# Nanobody replacements against a cupin domain protein

The target is a cupin type-2 domain-containing protein from Bacteroidota.

Target sequence: MRSLFFVCIFLIAGRSAAAQTIFHLQEVVVPEDAGNIYVQKLSEDTLTSSYFIQVRDTVRRHYHAHHTEQIFVLEGSGIMFIGTENHEIQAGDYFLIPVGTEHAVRSTGNVPLQVLSIQSPFFDGKDRIFTDE

Starting nanobody (both chains are numbered sequentially): QVQLVESGGGLVQAGGSLRLSCVVSGSIPNVLGEGWYRQAPGKQRELVAAISDEGNTNYVDSVKGRFTISKDNAKKTVYLQMNSLKPEDTADYFCNLAPMNPDVPDVWGQGTQVTVSS

Structure prediction before any mutation:
């Protein structure tokens, strides 16, 4: 007997008027077919932008030429490489990545790493410079 | 596949105007933003202007007040309005799309030449 399961994809899309939305971040649905990295924009104005990010494996080494990034770990664990240091990170941790600072992350443990990422000013992807070899 | 096709380049005298268009087609990933880059002969490619998914804009200092990036989501087109053109604006201009997922490489157009004569 084959059971048909409904996959309920909960799309949180910005409304046409940039509707204000309270996010319950533990309720974000990551698609089953998402690969190594899943990114969902949460908010943007000229001063900041914010993202929910899930990492199953790694984020490649890179820096942001014109942005600071603040990270709050929502779930999971990992090793965060910041500049010349590495740090174990876990749910509840907060840290800032200064502008121009090379960083990478490796997810560890049995559940994917999930973070809130806040970048200032707003992030347009144009200053993300990969440095891995 | 995502494709970016630029148009609107050409020869113009200093002080003149051009409007570049970039038509985006195919299966468009979630994007952080679109942008225009330029590359003059013998120089590295440089960012000119960027527009985020929400419509926020950023410009290199040398074009502020002269260039305006905009987009029409219904037409899947990104524009660069270039006013008060100078000979130093002479370059190949490239449209760029930056996906949200950093594992997905940026998408580039083939470019359109802008030549500003003195």
């Amino acid at each position: 007997m084959r059971s048909l399961f409904f996959v309920c994809i909960f799309l949180i899309a910005g409304r046409s008027a940039a509707a204000q939305t309270i996010f319950h971040l533990q309720e974000v649905v990551v698609p089953e077919d998402a690969g190594n990295i899943y990114v969902q924009k949460l908010s943007e104005d000229t001063l900041t932008s914010s993202y929910f990010i899930q990492v199953r494996d790694t984020v490649r080494r890179h820096y942001h030429a014109h942005h600071t990034e603040q990270i709050f770990v929502l779930e999971g664990s990992g090793i965060m490489f910041i500049g010349t240091e590495n740090h174990e990170i876990q749910a509840g941790d907060y840290f800032l990545i200064p502008v121009g600072t090379e960083h990478a992350v490796r997810s560890t443990g049995n559940v994917p790493l999930q973070v809130l990422s806040i970048q200032s000013p707003f992030f347009d992807g144009k200053d993300r410079i990969f440095t891995d070899e | 596949q995502v494709q970016l096709v630029e148009s609107g380049g050409g020869l113009v005298q200093a002080g003149g105007s051009l409007r570049l268009s970039c038509v985006v087609s195919g299966s468009i990933p979630n994007v952080l933003g679109e942008g225009w880059y330029r590359q003059a002969p013998g120089k590295q490619r440089e960012l000119v202007a960027a527009i985020s998914d929400e419509g926020n804009t950023n410009y290199v200092d040398s074009v502020k007040g002269r260039f305006t990036i905009s987009k029409d989501n219904a037409k899947k087109t990104v524009y660069l309005q270039m006013n008060s053109l100078k000979p130093e604006d002479t370059a190949d201009y490239f449209c760029n799309l930056a996906p949200m997922n950093p594992d997905v490489p940026d998408v580039w157009g083939q470019g359109t030449q802008v030549t500003v004569s003195s």

All structures and binding effects described here come from prediction rather than measurement.

## Variant 1

Q: What do L32M in CDR1 and P102I in CDR3 do together?

A: The pair is favored by the calculation and becomes the parent sequence. Met32 keeps leucine's contacts with target Tyr51, Phe123, Asp124 and Gly125. Ile102 retains proline's partners Arg128 and Phe130, and trades target Ile37 for Val59 and His62. Its branched hydrocarbon may suit this patch, but neither replacement is isolated.

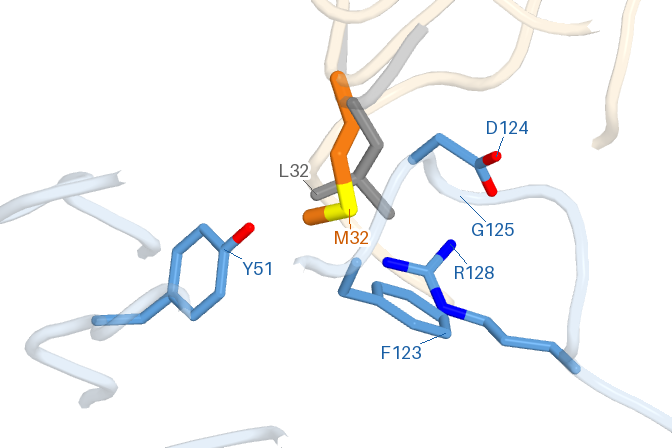
L32M is shown with target Tyr51, Phe123 and Asp124, with the old side chain gray, the new one orange and target residues blue. Here and below, any dashes link polar atoms that lie close in one sampled model; the text counts only contacts that most of the models share.

## Variant 2

Q: How do E34M in CDR1 and A98T in CDR3 fare?

A: This variant is superior by the score, and both replacements carry forward. Binder position 34 only grazes target Lys126, before and after. Ala98 rests against target Gly125 and Lys126; threonine keeps the former contact and hydrogen-bonds to the lysine. That bond may help, as may removing the glutamate. Binder Ile102 also picks up target Ile37.

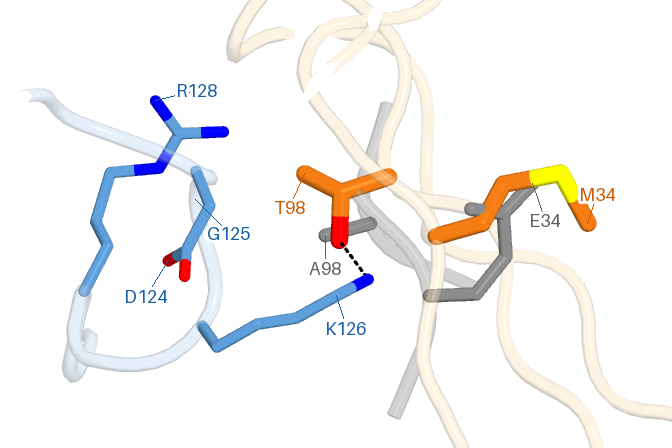
A98T and E34M appear near target Gly125 and Lys126.

## Variant 3

Q: What happens with S52M in CDR2?

A: A much weaker binder is expected, so the parent sequence stays. Ser52 hydrogen-bonds to target Glu44 and touches Phe122. Methionine spreads onto target Phe123 and Asp124 but cannot make that bond, and binder Asp53 loses its salt bridge to target Lys41. Extra packing apparently cannot replace these polar links.

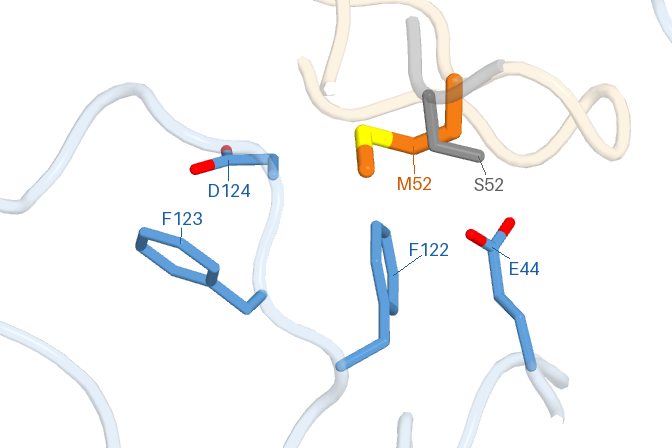
S52M is drawn with target Glu44, Phe122, Phe123 and Asp124.

## Variant 4

Q: What is the effect of E54G in CDR2?

A: The calculation favors it, making this the new parent sequence. Glu54 lies against target Lys41 and Glu44, whereas glycine hydrogen-bonds to Glu44 through its backbone. Removing a negative charge beside that acid plausibly helps, and glycine's flexibility may let the loop settle. Binder Ser52 also gains contact with target Asp124.

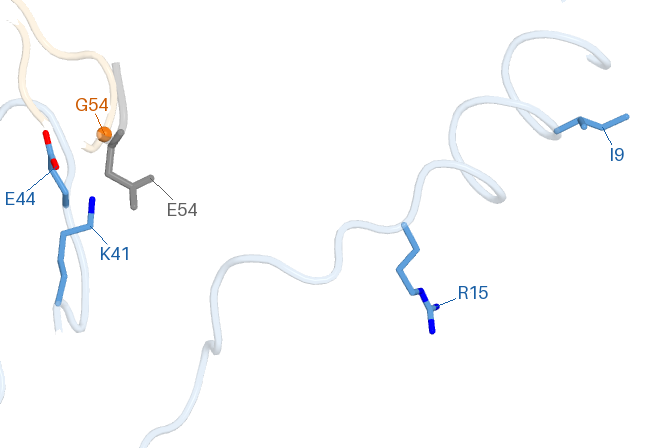
E54G is shown beside target Lys41 and Glu44.

## Variant 5

Q: How do S52Y and G54N work together in CDR2?

A: They are far inferior by the score and are dropped. No reliable pose emerges, so the new contacts are unknown. Both replacements enlarge small residues that hydrogen-bond to target Glu44, making crowding a possible cause.

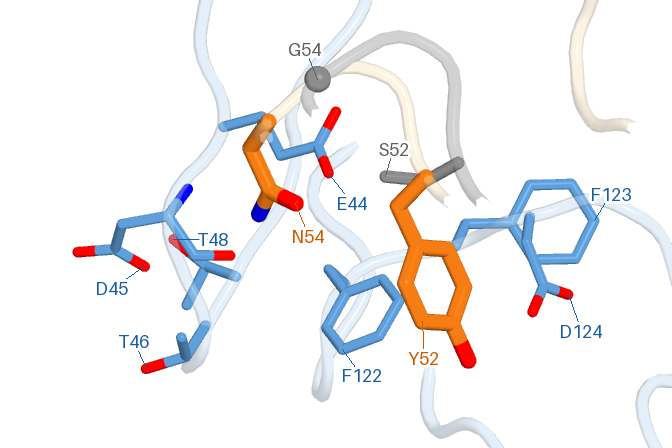
S52Y and G54N are laid onto the parent's pose near target Glu44, Phe122 and Asp124.

## Variant 6

Q: And S52N on its own?

A: It is disfavored by the calculation and not kept. Asn52 preserves serine's bond to target Glu44 and its packing, adding a bond to the target Phe123 backbone. However, binder Gly54 loses its bond to Glu44, and binder Asn56 leaves target Thr46. Even a modestly larger polar residue seems to disturb the loop.

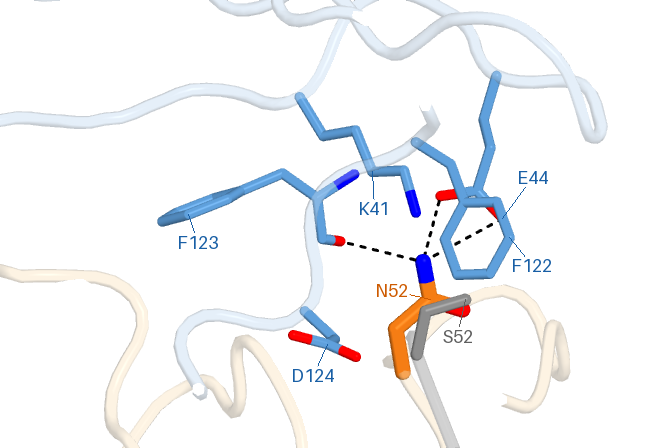
S52N appears with target Glu44, Phe122, Phe123 and Asp124.

## Variant 7

Q: What follows from G33W in CDR1 with M100I in CDR3?

A: Binding is expected to be much weaker, and the parent sequence stands. Trp33 lies against target Phe122 and Phe123, but glycine's backbone bond to target Lys126 disappears. Ile100 keeps methionine's contact with target Val39 while exchanging Lys41 for Tyr51. The bulky tryptophan is a plausible cause, though the replacements are not separated.

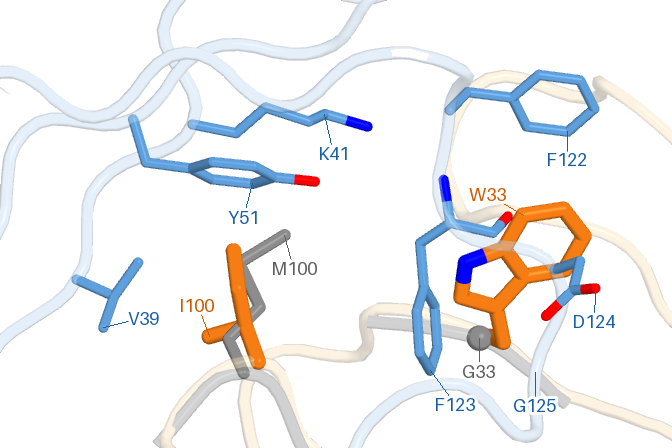
M100I and G33W are drawn with target Val39, Tyr51, Phe122 and Phe123.

## Variant 8

Q: What about G35R in CDR1 with A50I in CDR2?

A: The calculation strongly disfavors the pair, which is discarded. The variant has no dependable pose. Binder Gly35 and Ala50 sit just within reach of target Lys126, so larger side chains may lack room, and arginine could repel the lysine.

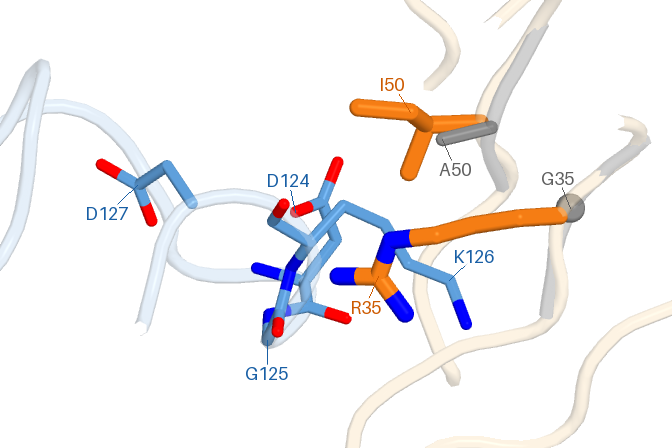
G35R and A50I are overlaid on the parent's pose near target Asp124 and Lys126.

## Variant 9

Q: How does M32L in CDR1 fare alongside N101H in CDR3?

A: By the score it is far inferior, so neither is kept. Leu32 keeps methionine's partners and adds target Gly125. His101 retains asparagine's bond to the target Ile37 backbone and adds one to that of Val39, while its packing moves from Ile37 to Tyr38 and Val39. These contacts do not readily explain the decline.

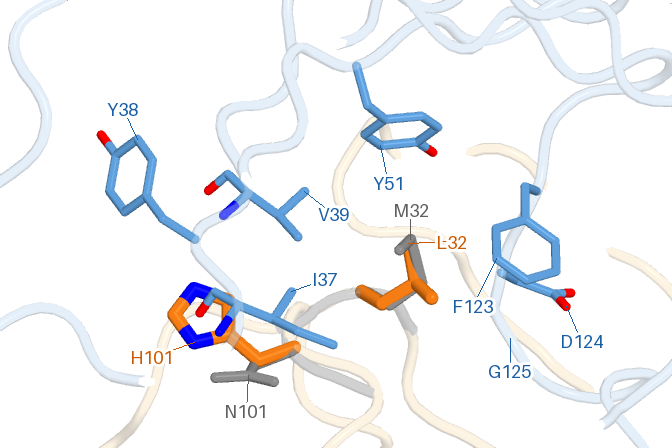
M32L and N101H are shown with target Ile37, Tyr38, Val39 and Tyr51.

## Variant 10

Q: What do N58D in CDR2 and D103E in CDR3 bring?

A: This variant is expected to be a weaker binder and is set aside. Asn58 brushes target Phe122 and Asp124, whereas aspartate makes no lasting contact, perhaps through repulsion by Asp124. Glu103 keeps its predecessor's hydrogen bond to target Asn36 and adds packing there and on Ile37. Either replacement could be responsible.

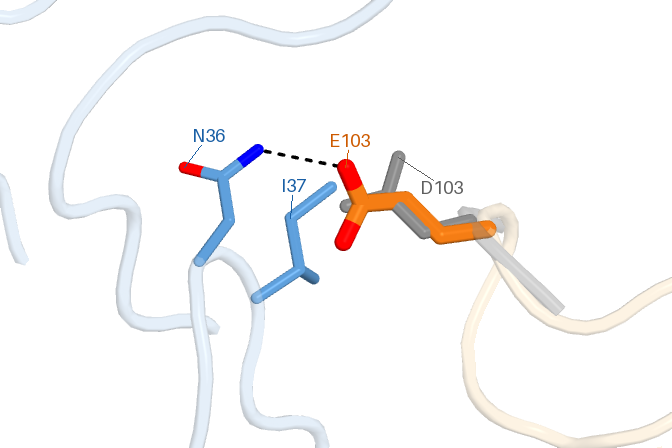
D103E appears beside target Asn36 and Ile37.

## Variant 11

Q: What happens when S52V in CDR2 joins I102Y in CDR3?

A: The combination is heavily disfavored by the calculation and goes no further. Val52 keeps serine's neighbors but cannot hydrogen-bond to target Glu44. Tyr102 retains target Ile37 and Arg128 and reaches Val39, but gives up Val59, His62 and Phe130. The pose shifts, perhaps because both sites fit less well.

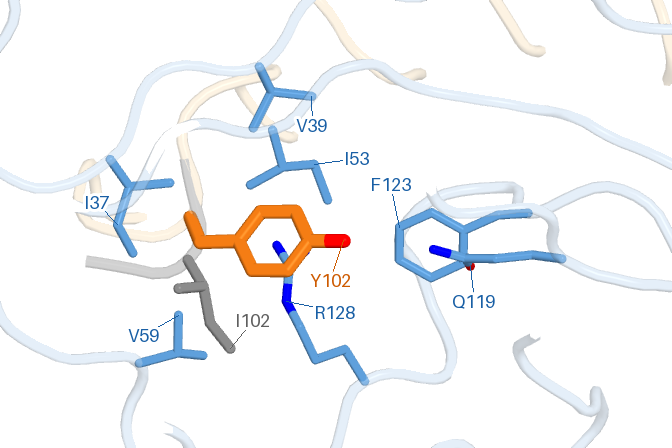
I102Y is drawn with target Ile37, Val39, Val59 and Arg128.

## Variant 12

Q: How do G54K in CDR2 and M100Y in CDR3 compare with the parent sequence?

A: They are markedly inferior by the score and are not adopted. Lys54 touches target Lys41 and Glu44, losing glycine's backbone bond and forming no salt bridge. Tyr100 meets target Val39 and Lys41, as methionine does. Like glutamate, lysine may be too bulky at position 54, although tyrosine's share is unknown.

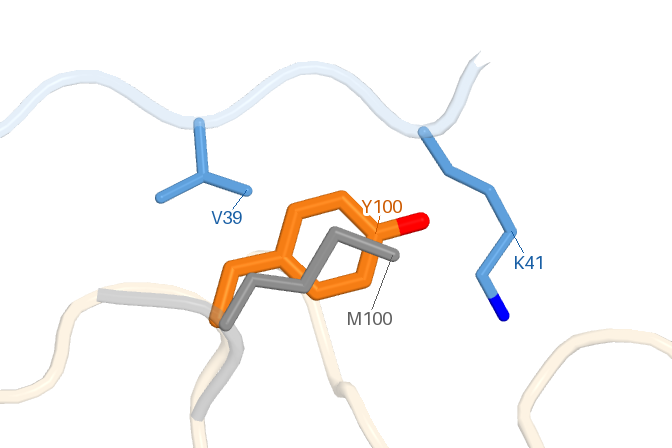
M100Y is shown against target Val39 and Lys41.

## Variant 13

Q: What does T98V in CDR3 do?

A: The expected result is a far weaker binder, so threonine stays. Valine has nearly the same shape and still touches target Gly125 and Lys126, but lacks the hydroxyl that bonds to the lysine. Binder Gly33 loses its bond to Lys126 too, suggesting that the hydroxyl supports a wider polar network.

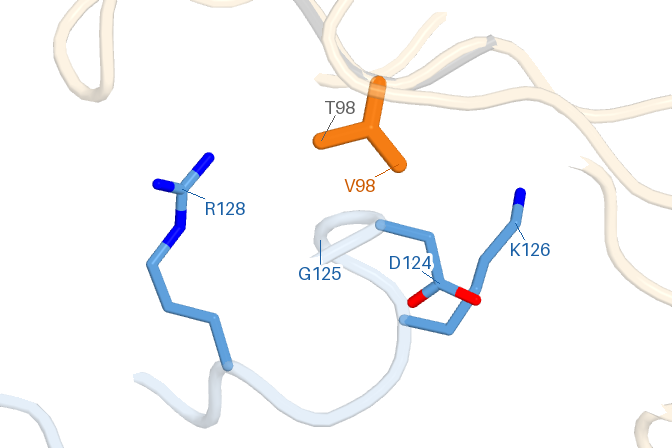
T98V appears with target Gly125 and Lys126.

## Variant 14

Q: What comes of G35R in CDR1 with I102T in CDR3?

A: The calculation strongly disfavors this variant, leaving the parent sequence unchanged. No trustworthy pose is found. Threonine offers less hydrocarbon for isoleucine's patch around target Val59 and Phe130. Yet Arg35 also appears in variant 8, which likewise lacks a pose, so it may be enough to explain the result.

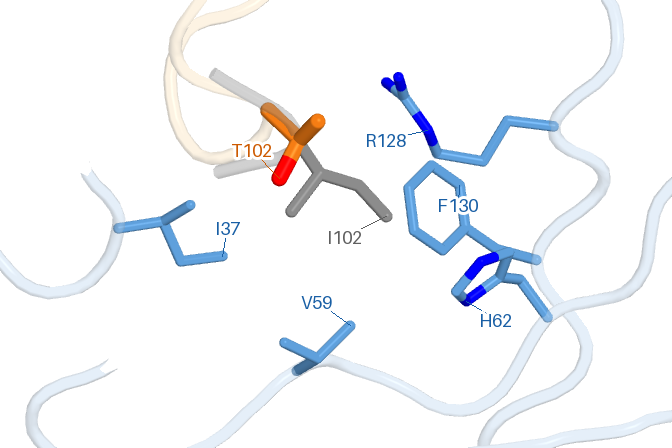
I102T is drawn with target Ile37, Val59, His62, Arg128 and Phe130.

## Variant 15

Q: How does S52T in CDR2 combine with T98M in CDR3?

A: The score rates the pair far inferior, and it is dropped. The complex cannot be placed with confidence. Met98 removes the hydroxyl that bonds to target Lys126, while Thr52 keeps a hydroxyl but adds a methyl that might crowd the site near target Glu44.

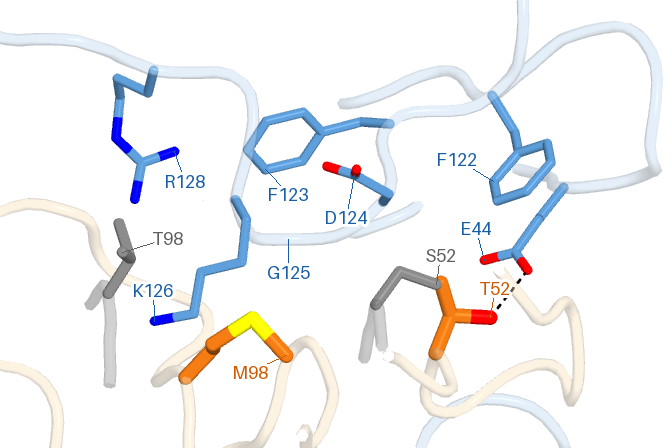
S52T and T98M are shown with target Glu44, Phe122, Gly125 and Lys126.

## Variant 16

Q: What is the effect of G33I in CDR1?

A: Much weaker binding is expected, so glycine remains. Ile33 contacts target Phe123, Asp124 and Gly125, but the backbone bond to Lys126 is lost, as with tryptophan. Binder Met32 loses its packing, while binder Asn30 and Val31 now meet target Val39. The added bulk appears to rearrange CDR1.

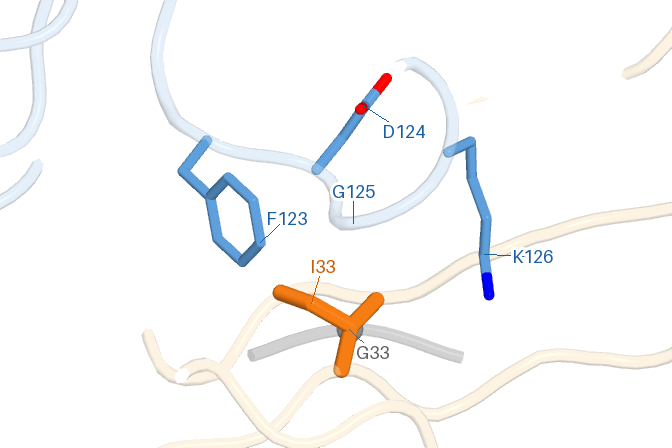
G33I appears with target Phe123, Asp124, Gly125 and Lys126.

## Variant 17

Q: What do N56M in CDR2 and D103Y in CDR3 produce?

A: This variant is greatly disfavored by the calculation and is not retained. Met56 keeps packing on target Thr46 and Phe122 but loses asparagine's bond to Glu44. Tyr103 gives up aspartate's bond to target Asn36 and moves onto Ile37, Val59 and His62, apparently displacing binder Ile102 from the last two. Both changes trade polar links for packing, and either may be costly.

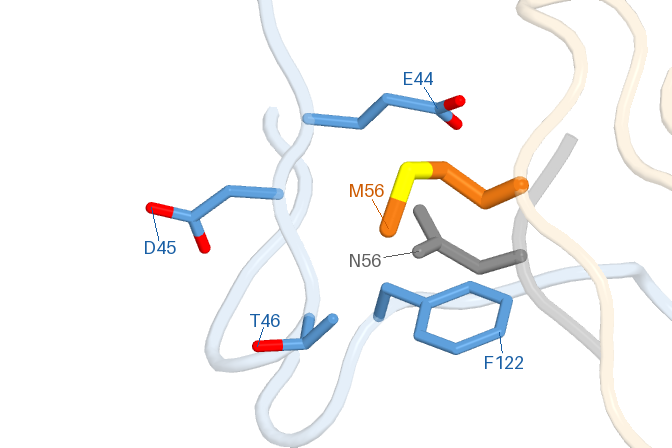
N56M is drawn with target Glu44, Asp45, Thr46 and Phe122.

## The resulting design

Variant 4 is the overall best, carrying L32M, E34M, E54G, A98T and P102I. It is far superior to the start by the score, and its interface is predicted with confidence.

Final sequence: QVQLVESGGGLVQAGGSLRLSCVVSGSIPNVMGMGWYRQAPGKQRELVAAISDGGNTNYVDSVKGRFTISKDNAKKTVYLQMNSLKPEDTADYFCNLTPMNIDVPDVWGQGTQVTVSS

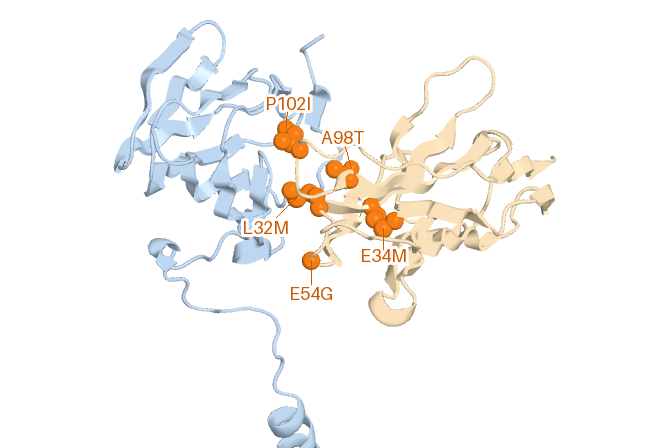
The whole complex shows the target in pale blue, the binder in pale orange and the changed side chains as orange spheres.

## What this target wants

The predictions favor small or polar partners around two charged target residues. Lys126 hydrogen-bonds to binder Asn96, Thr98 and the Gly33 backbone, with framework Leu47 alongside. Glu44 bonds to binder Ser52, Asn56 and the Gly54 backbone. Single replacements support serine at 52, threonine at 98 and glycine at 33 and 54 most directly.

Elsewhere, the favored design uses nonaromatic hydrophobic side chains: Met32 against target Tyr51 and Phe123, Met100 against Val39 and Lys41, and Ile102 among Ile37, Val59, His62, Arg128 and Phe130. Binder Asp53, Asn101 and Asp103 add polar links to target Lys41, the Ile37 backbone and Asn36, respectively. These preferences are less certain, because none is tested alone.

The calculations argue against bulk at binder positions 33, 52 and 54, probably against arginine at 35, and against giving up hydrogen bonds to target Glu44 or Lys126 for extra packing.